User: The target is a PIN domain-containing protein from Bacillales: MYRKKGRKRLMLDSNLIKQLIKERSELHLNDPKGYDFWERLTELLSANTLETIEFFEACTEQEAYWLSEIFEDISARVNSRDFIECIKRVDRKYPELQLSKDIRVAEDFMDRT

The starting binder is an antibody Fv: VH: QVQLQESGPGLVKPSETLSLTCTVSGFYFGMWSIHWVRQAPGKGLEWLGDIRRGNRVYYNTPFTSRLTISVDTSKNQFSLKLSSVTAADTAVYYCARAGKDIIDHWGQGTLVTVSS VL: EIVLTQSPDFQSVTPKEKVTITCRASQSIDNDLHWYQQKPDQSPKLLIKHASKLESGIPSRFSGSGSGTDFTLTINSLEAEDAATYYCQQDFRYPDTFGQGTKLEIK

A model of the two together, with the target as the first chain:
Amino acid sequence: MYRKKGRKRLMLDSNLIKQLIKERSELHLNDPKGYDFWERLTELLSANTLETIEFFEACTEQEAYWLSEIFEDISARVNSRDFIECIKRVDRKYPELQLSKDIRVAEDFMDRT
Amino acid sequence: QVQLQESGPGLVKPSETLSLTCTVSGFYFGMWSIHWVRQAPGKGLEWLGDIRRGNRVYYNTPFTSRLTISVDTSKNQFSLKLSSVTAADTAVYYCARAGKDIIDHWGQGTLVTVSS
Amino acid sequence: EIVLTQSPDFQSVTPKEKVTITCRASQSIDNDLHWYQQKPDQSPKLLIKHASKLESGIPSRFSGSGSGTDFTLTINSLEAEDAATYYCQQDFRYPDTFGQGTKLEIK
């Protein structure tokens, strides 16, 4: 199901992702070092769409809050309706975060050919 | 303190390229987007496009073939280039900052006149 | 593209009056409608965000209401310094668009 015969996969390192989110959360919102965390997290969460969806399905509210900063970055790379539907489910799970605008922006950057 | 300052030539000849720079200070670009908006004399505001982190740019539809928006983050400078200008491109050009998609700070604007 | 239509285009008003400006969107934009004030020879200034949230530093005589397609900016007791052009703007979806503007003049 998650693994296909003969296909090589990058195995998502969820512990590294969680650690990077924690470190991002400890910076001031406007700290320029935040950009390095965005780049790194985007790389990790854009490598395999199915694994990324699995991560988001299991993420905490705090993790969803910080990862919402890169919804558009991931969307631009993976260009996947399944990813958009995934982050909509995250928004429904954590409605206090009010992610609908971040999701619309991510949707707008899907078809950037 | 947030500041945006447009600069560039005030006069551009028809068919040439209009080139503007927006220098920003008081914030880091990564959390914000930079928008370009223009206003022809006596007319309303016209949104041209924006640039976000990762060099993601959205151009308003009428300008997709003529407009280039870019950034040099090492200089906190944003650039706008509009090619093949005509008198219809005469306007005050603004750069503006947006956080969470809301434009909350505007530059002073710079008038560009297209005339031969 | 989402078209914003303001009304009226122009209004001559007396100090202390209540002034209402409307903005109609060509499709639902939820509450992603913002209001700007532009005085002659000045840059626009944000007044109201998300249809009804007053920006910090803006006098309480300004208020906004509406959602979906119909939005209103209200100036409850007009002051002389409120003579300006007012624009609504949406950022619900790209491209961003502005209304055509409403010019208020003081009698």

What is the site like?

Expert: Every structure and outcome here is computed, and none is measured. Numbering runs sequentially along each chain. Binder residues are marked heavy or light, and the rest belong to the target.

The site is largely helical and rich in charge. The target offers acidic E72, D73, D102 and D108, basic K101 and R104, and nonpolar surface at P32, W38 and F109. Each mutant is compared with the parent sequence, meaning the best design so far.

User: What happens with heavy R53N and light R93N together?

Expert: Predicted affinity falls. In the parent sequence, heavy R53 in CDR-H2 lies against W38, hydrogen bonds to the E69 backbone and forms a salt bridge with D73. Light R93 in CDR-L3 touches R104 and pairs with D108. Short, neutral asparagines probably cannot replace these links, but the mutant has no reliable pose, and the two effects cannot be separated.

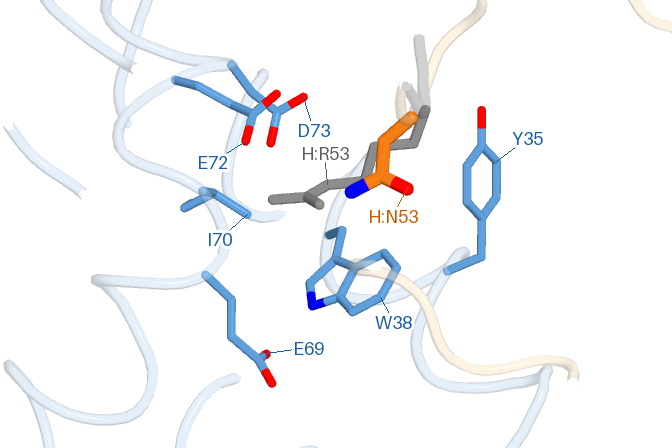
Heavy R53N is overlaid on the parent pose near W38, E69 and D73, with the old side chain gray, the new one orange and target residues blue. Each close-up shows one of several predicted models, with close polar atoms joined by dashes; the discussion ignores those that don't recur across predictions.

User: What about heavy R52W?

Expert: It lowers predicted affinity. Heavy R52, also in CDR-H2, forms a salt bridge with E72 and rests against F109. The tryptophan cannot be placed with confidence. It might suit an aromatic neighbour, but it has no charge to offer E72.

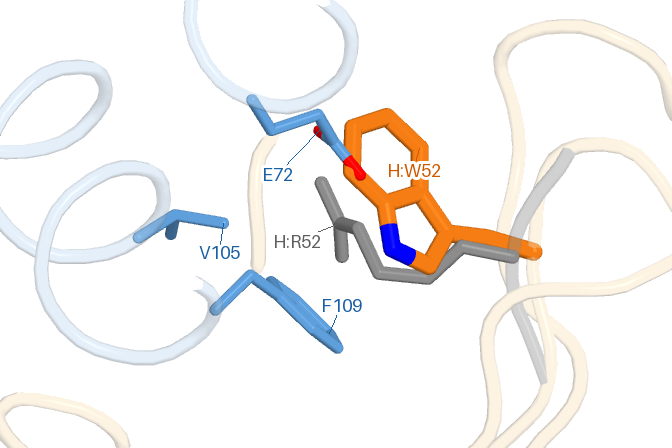
Heavy R52W is overlaid on the parent pose beside target E72, V105 and F109.

User: And heavy R52Y with light Y94N?

Expert: Predicted affinity falls for this pair, and the binding geometry is uncertain. Heavy R52Y removes the charge facing E72, while light Y94N removes a CDR-L3 ring that lies against D108 and F109. Either loss could be responsible.

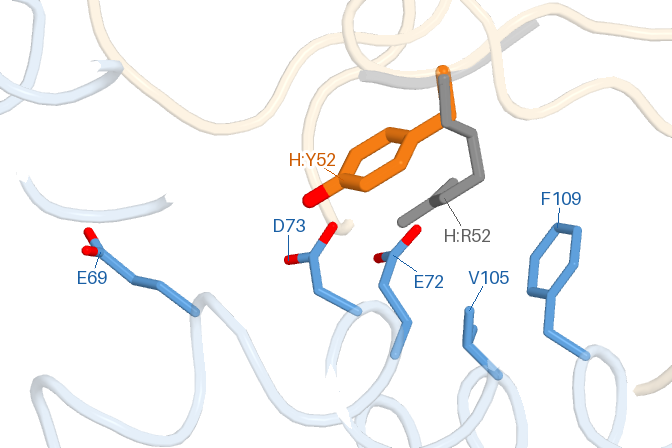
Heavy R52Y is superimposed on the parent pose near target E72, D73 and F109.

User: What does heavy K100H do in CDR-H3?

Expert: The result is a fall in predicted affinity. Heavy K100 makes a salt bridge with D102. Histidine is shorter and mostly uncharged at neutral pH, so it plausibly loses that pairing, although its own contacts are unresolved.

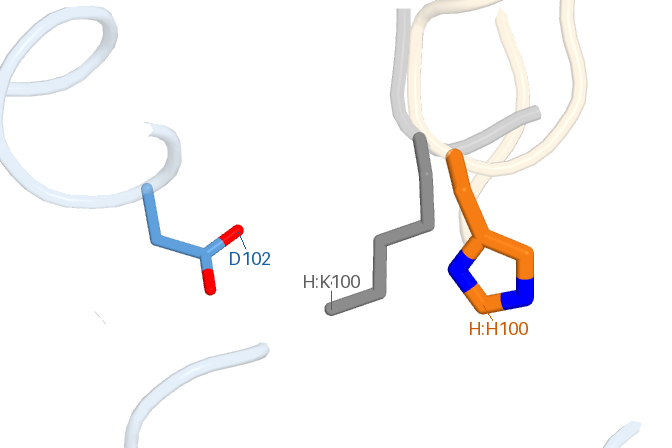
Heavy K100H is laid onto the parent pose beside target D102.

User: How does heavy R56W fare alongside heavy K100R?

Expert: Predicted affinity drops, with no dependable pose. Heavy R56 in CDR-H2 pairs with both E72 and D73 and touches F109, and tryptophan cannot supply those salt bridges. Heavy K100R keeps a positive charge for D102 but changes its shape and reach. The lost charge is a reasonable suspect, though neither mutation is tested alone.

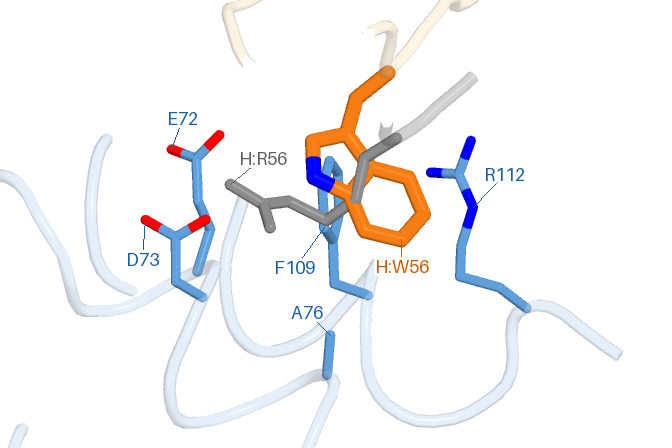
Heavy R56W is shown with target E72, D73, A76, F109 and R112.

User: What comes of light F92M?

Expert: Predicted affinity goes down. Light F92 in CDR-L3 lies against R104 and also makes a backbone hydrogen bond to it. A flat ring may support the arginine better than flexible methionine does, but the mutant's placement is too uncertain to confirm this.

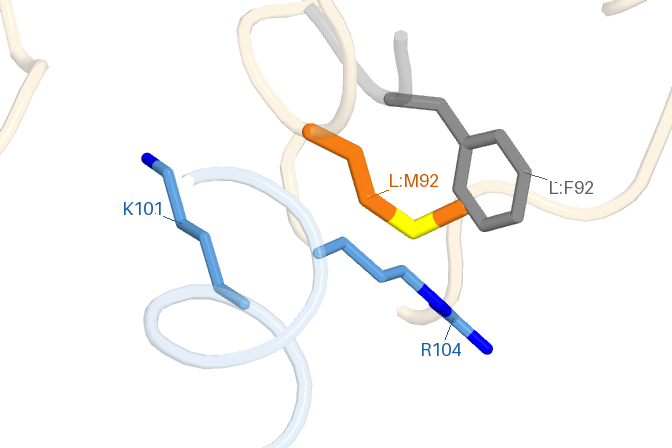
Light F92M appears with target K101 and R104.

User: What is the effect of heavy R53Y?

Expert: This mutant falls below the parent sequence in predicted affinity. Tyrosine could in principle pack against W38, but it cannot reproduce the arginine's salt bridge with D73. No trustworthy pose shows where the ring goes.

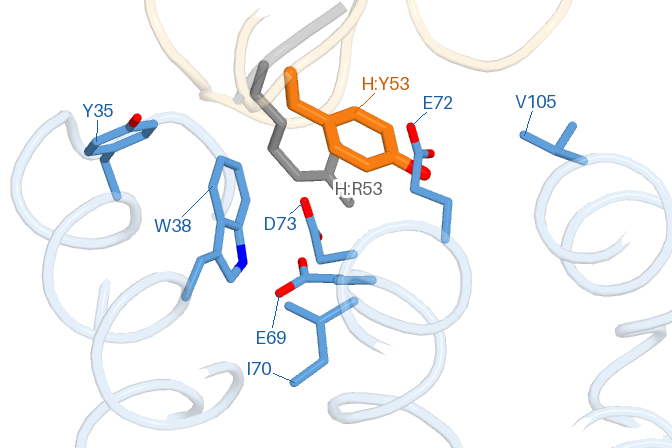
Heavy R53Y is overlaid on the parent pose among target Y35, W38, E69, E72 and D73.

User: And heavy R53Q?

Expert: Here too predicted affinity falls, and the new contacts are undetermined. Glutamine can donate hydrogen bonds, as the arginine does to the E69 backbone, but it is shorter and neutral. Together with the tyrosine result, this suggests that the position needs charge and reach.

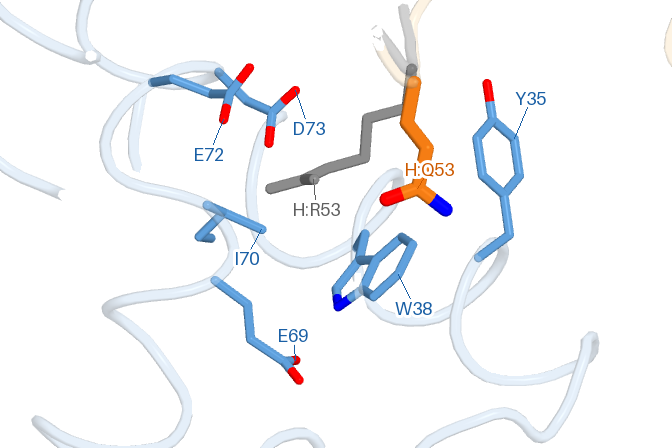
Heavy R53Q is superimposed on the parent pose near target W38, E69 and D73.

User: How about light D91Y?

Expert: The mutation reduces predicted affinity. Light D91 in CDR-L3 holds K101 through a salt bridge and a backbone hydrogen bond. Tyrosine removes the negative charge and adds bulk. Either could hurt, and there is no reliable geometry to distinguish them.

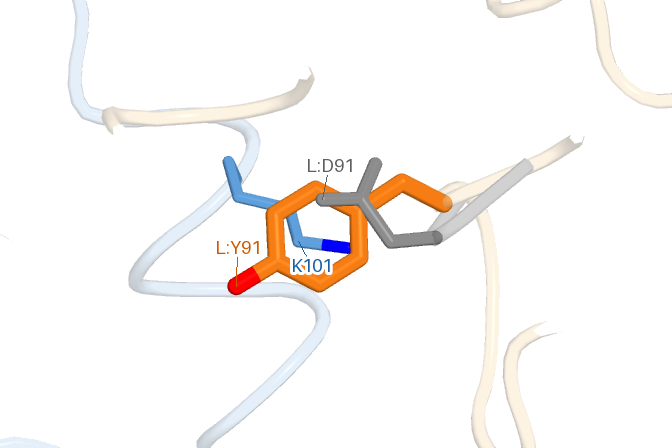
Light D91Y is shown beside target K101.

User: What does heavy R52H give?

Expert: Predicted affinity falls, again without a settled pose. Histidine, like tryptophan and tyrosine here, puts a ring in place of a long cation. The likely common problem is loss of the E72 salt bridge, whatever contact a ring might make with F109.

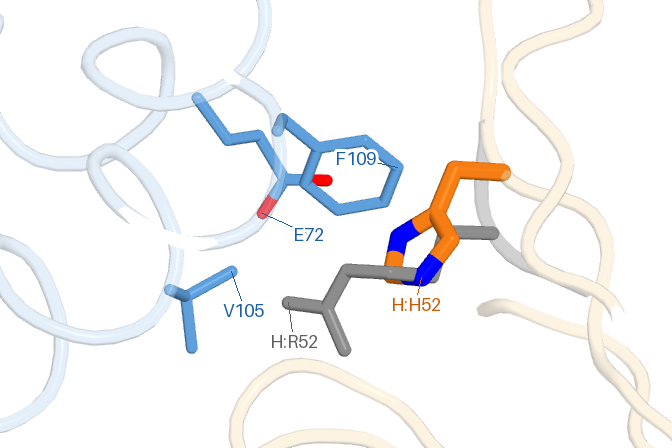
Heavy R52H appears with target E72, V105 and F109.

User: What happens with heavy Y58R?

Expert: Predicted affinity rises sharply, and this mutant replaces the starting design as the parent sequence. Heavy Y58 in CDR-H2 only grazes R112, whereas the arginine forms a salt bridge with D108 and lies against F109. Elsewhere, heavy K100 gains a backbone hydrogen bond to K101 as light D91 loses its own, and light Y94 stops packing against F109. The gain probably comes from giving a little-used position a charge that complements the target.

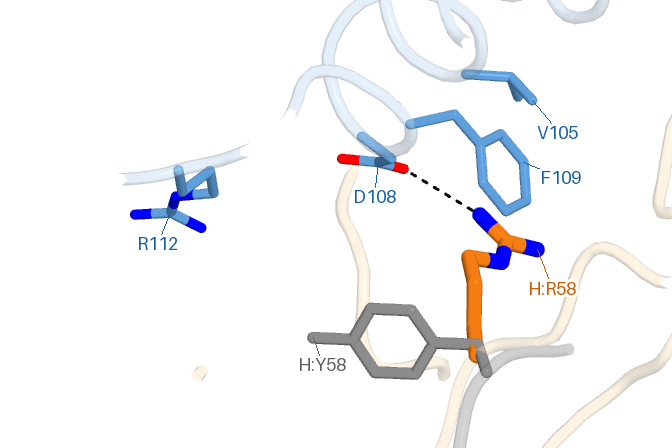
Heavy Y58R is shown with target V105, D108, F109 and R112.

User: On that parent sequence, what do heavy R56Y and light Y94Q do?

Expert: Predicted affinity falls steeply, and the complex cannot be modelled with confidence. Heavy R56Y removes the charge that pairs with E72 and D73, while light Y94Q replaces a ring that now only brushes D108. That makes the heavy mutation the likelier cause, but the pair does not prove it.

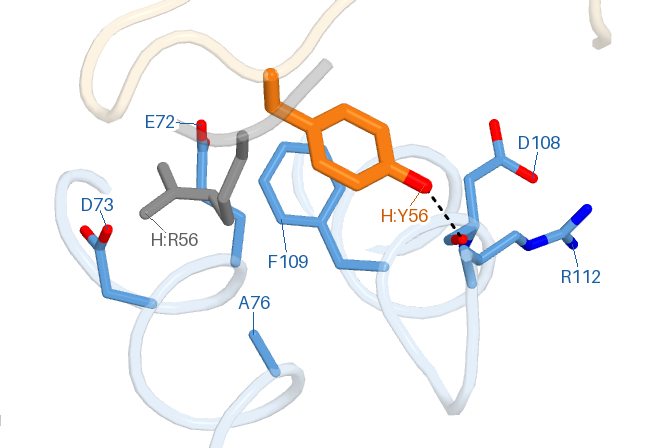
Heavy R56Y appears among target E72, D73, A76 and F109.

User: What about heavy G30Q with light F92Y?

Expert: Together they raise predicted affinity, and both join the parent sequence. Heavy G30 in CDR-H1 makes only glancing contact with W38, whereas glutamine has a side chain to rest against Y35. Neighbouring heavy M31 also gains contact with P32. Light Y92 keeps the packing and backbone hydrogen bond that phenylalanine makes with R104. The added CDR-H1 packing may explain the rise, but neither mutation can be credited alone.

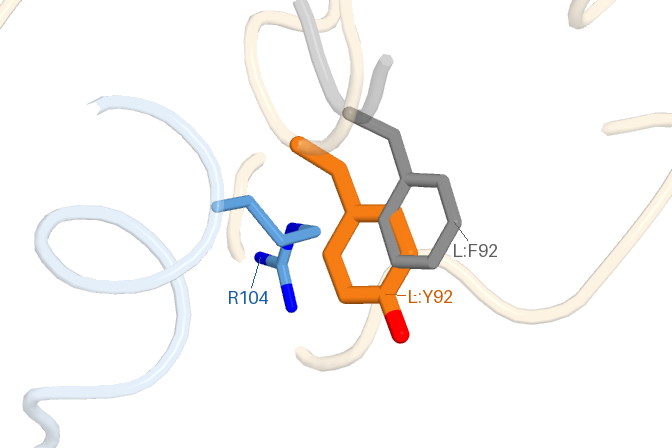
Light F92Y is shown beside target R104.

User: How does heavy R56N compare?

Expert: Predicted affinity falls, so the arginine stays. Asparagine still touches F109 but loses the salt bridges with E72 and D73, along with the packing against D73. This single mutation suggests that engaging the acidic pair is an important part of what heavy R56 contributes.

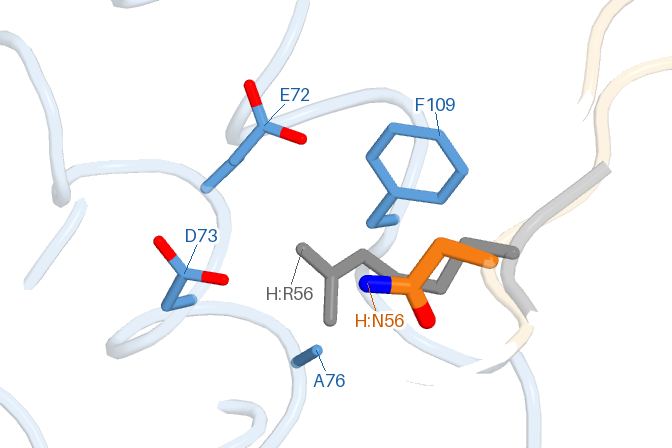
Heavy R56N appears with target E72, D73, A76 and F109.

User: And light Y94V?

Expert: Predicted affinity rises, and the mutation is kept. Valine, like the tyrosine before it, hardly reaches D108. Elsewhere, heavy R58 now packs against D108, and light D32 loses a salt bridge with K101. A smaller neighbour may let heavy R58 settle more closely, but the contacts do not clearly explain the gain.

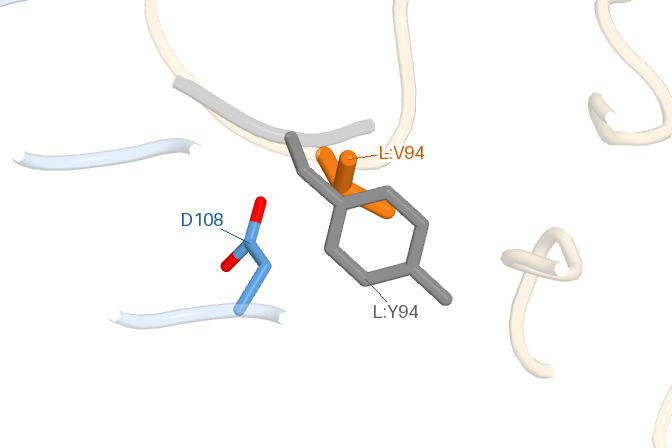
Light Y94V is shown beside target D108.

User: Which design is best overall?

Expert: The best carries heavy G30Q, heavy Y58R, light F92Y and light Y94V. Its predicted affinity is far above that of the starting design, and its interface is modelled with confidence.

Its sequence is: VH: QVQLQESGPGLVKPSETLSLTCTVSGFYFQMWSIHWVRQAPGKGLEWLGDIRRGNRVRYNTPFTSRLTISVDTSKNQFSLKLSSVTAADTAVYYCARAGKDIIDHWGQGTLVTVSS VL: EIVLTQSPDFQSVTPKEKVTITCRASQSIDNDLHWYQQKPDQSPKLLIKHASKLESGIPSRFSGSGSGTDFTLTINSLEAEDAATYYCQQDYRVPDTFGQGTKLEIK

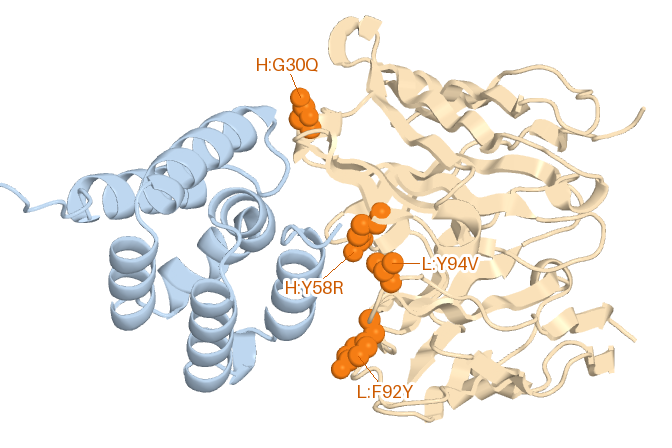
The whole final complex shows the target in pale blue and the binder in pale orange, with side chains that differ from the start as orange spheres.

User: What does this target want from a binder?

Expert: The predictions favor long, positive side chains in CDR-H2. Arginines at heavy 52, 53 and 56 engage the E72 and D73 patch, another at heavy 58 pairs with D108, and each also lies against W38 or F109. Lysine at heavy 100 suits D102, while the target's basic residues call for acids, with light D91 facing K101 and light D32 facing R104.

Around these charges, the favored design packs CDR-H1, including heavy Q30, against the surface around P32, Y35 and W38. It also keeps an aromatic ring at light 92 against R104 and has valine in preference to tyrosine at light 94.

The predictions argue against trading the salt-bridging residues at heavy 52, 53, 56 and 100 or light 91 for rings or neutral amides, and against replacing the ring at light 92 with methionine.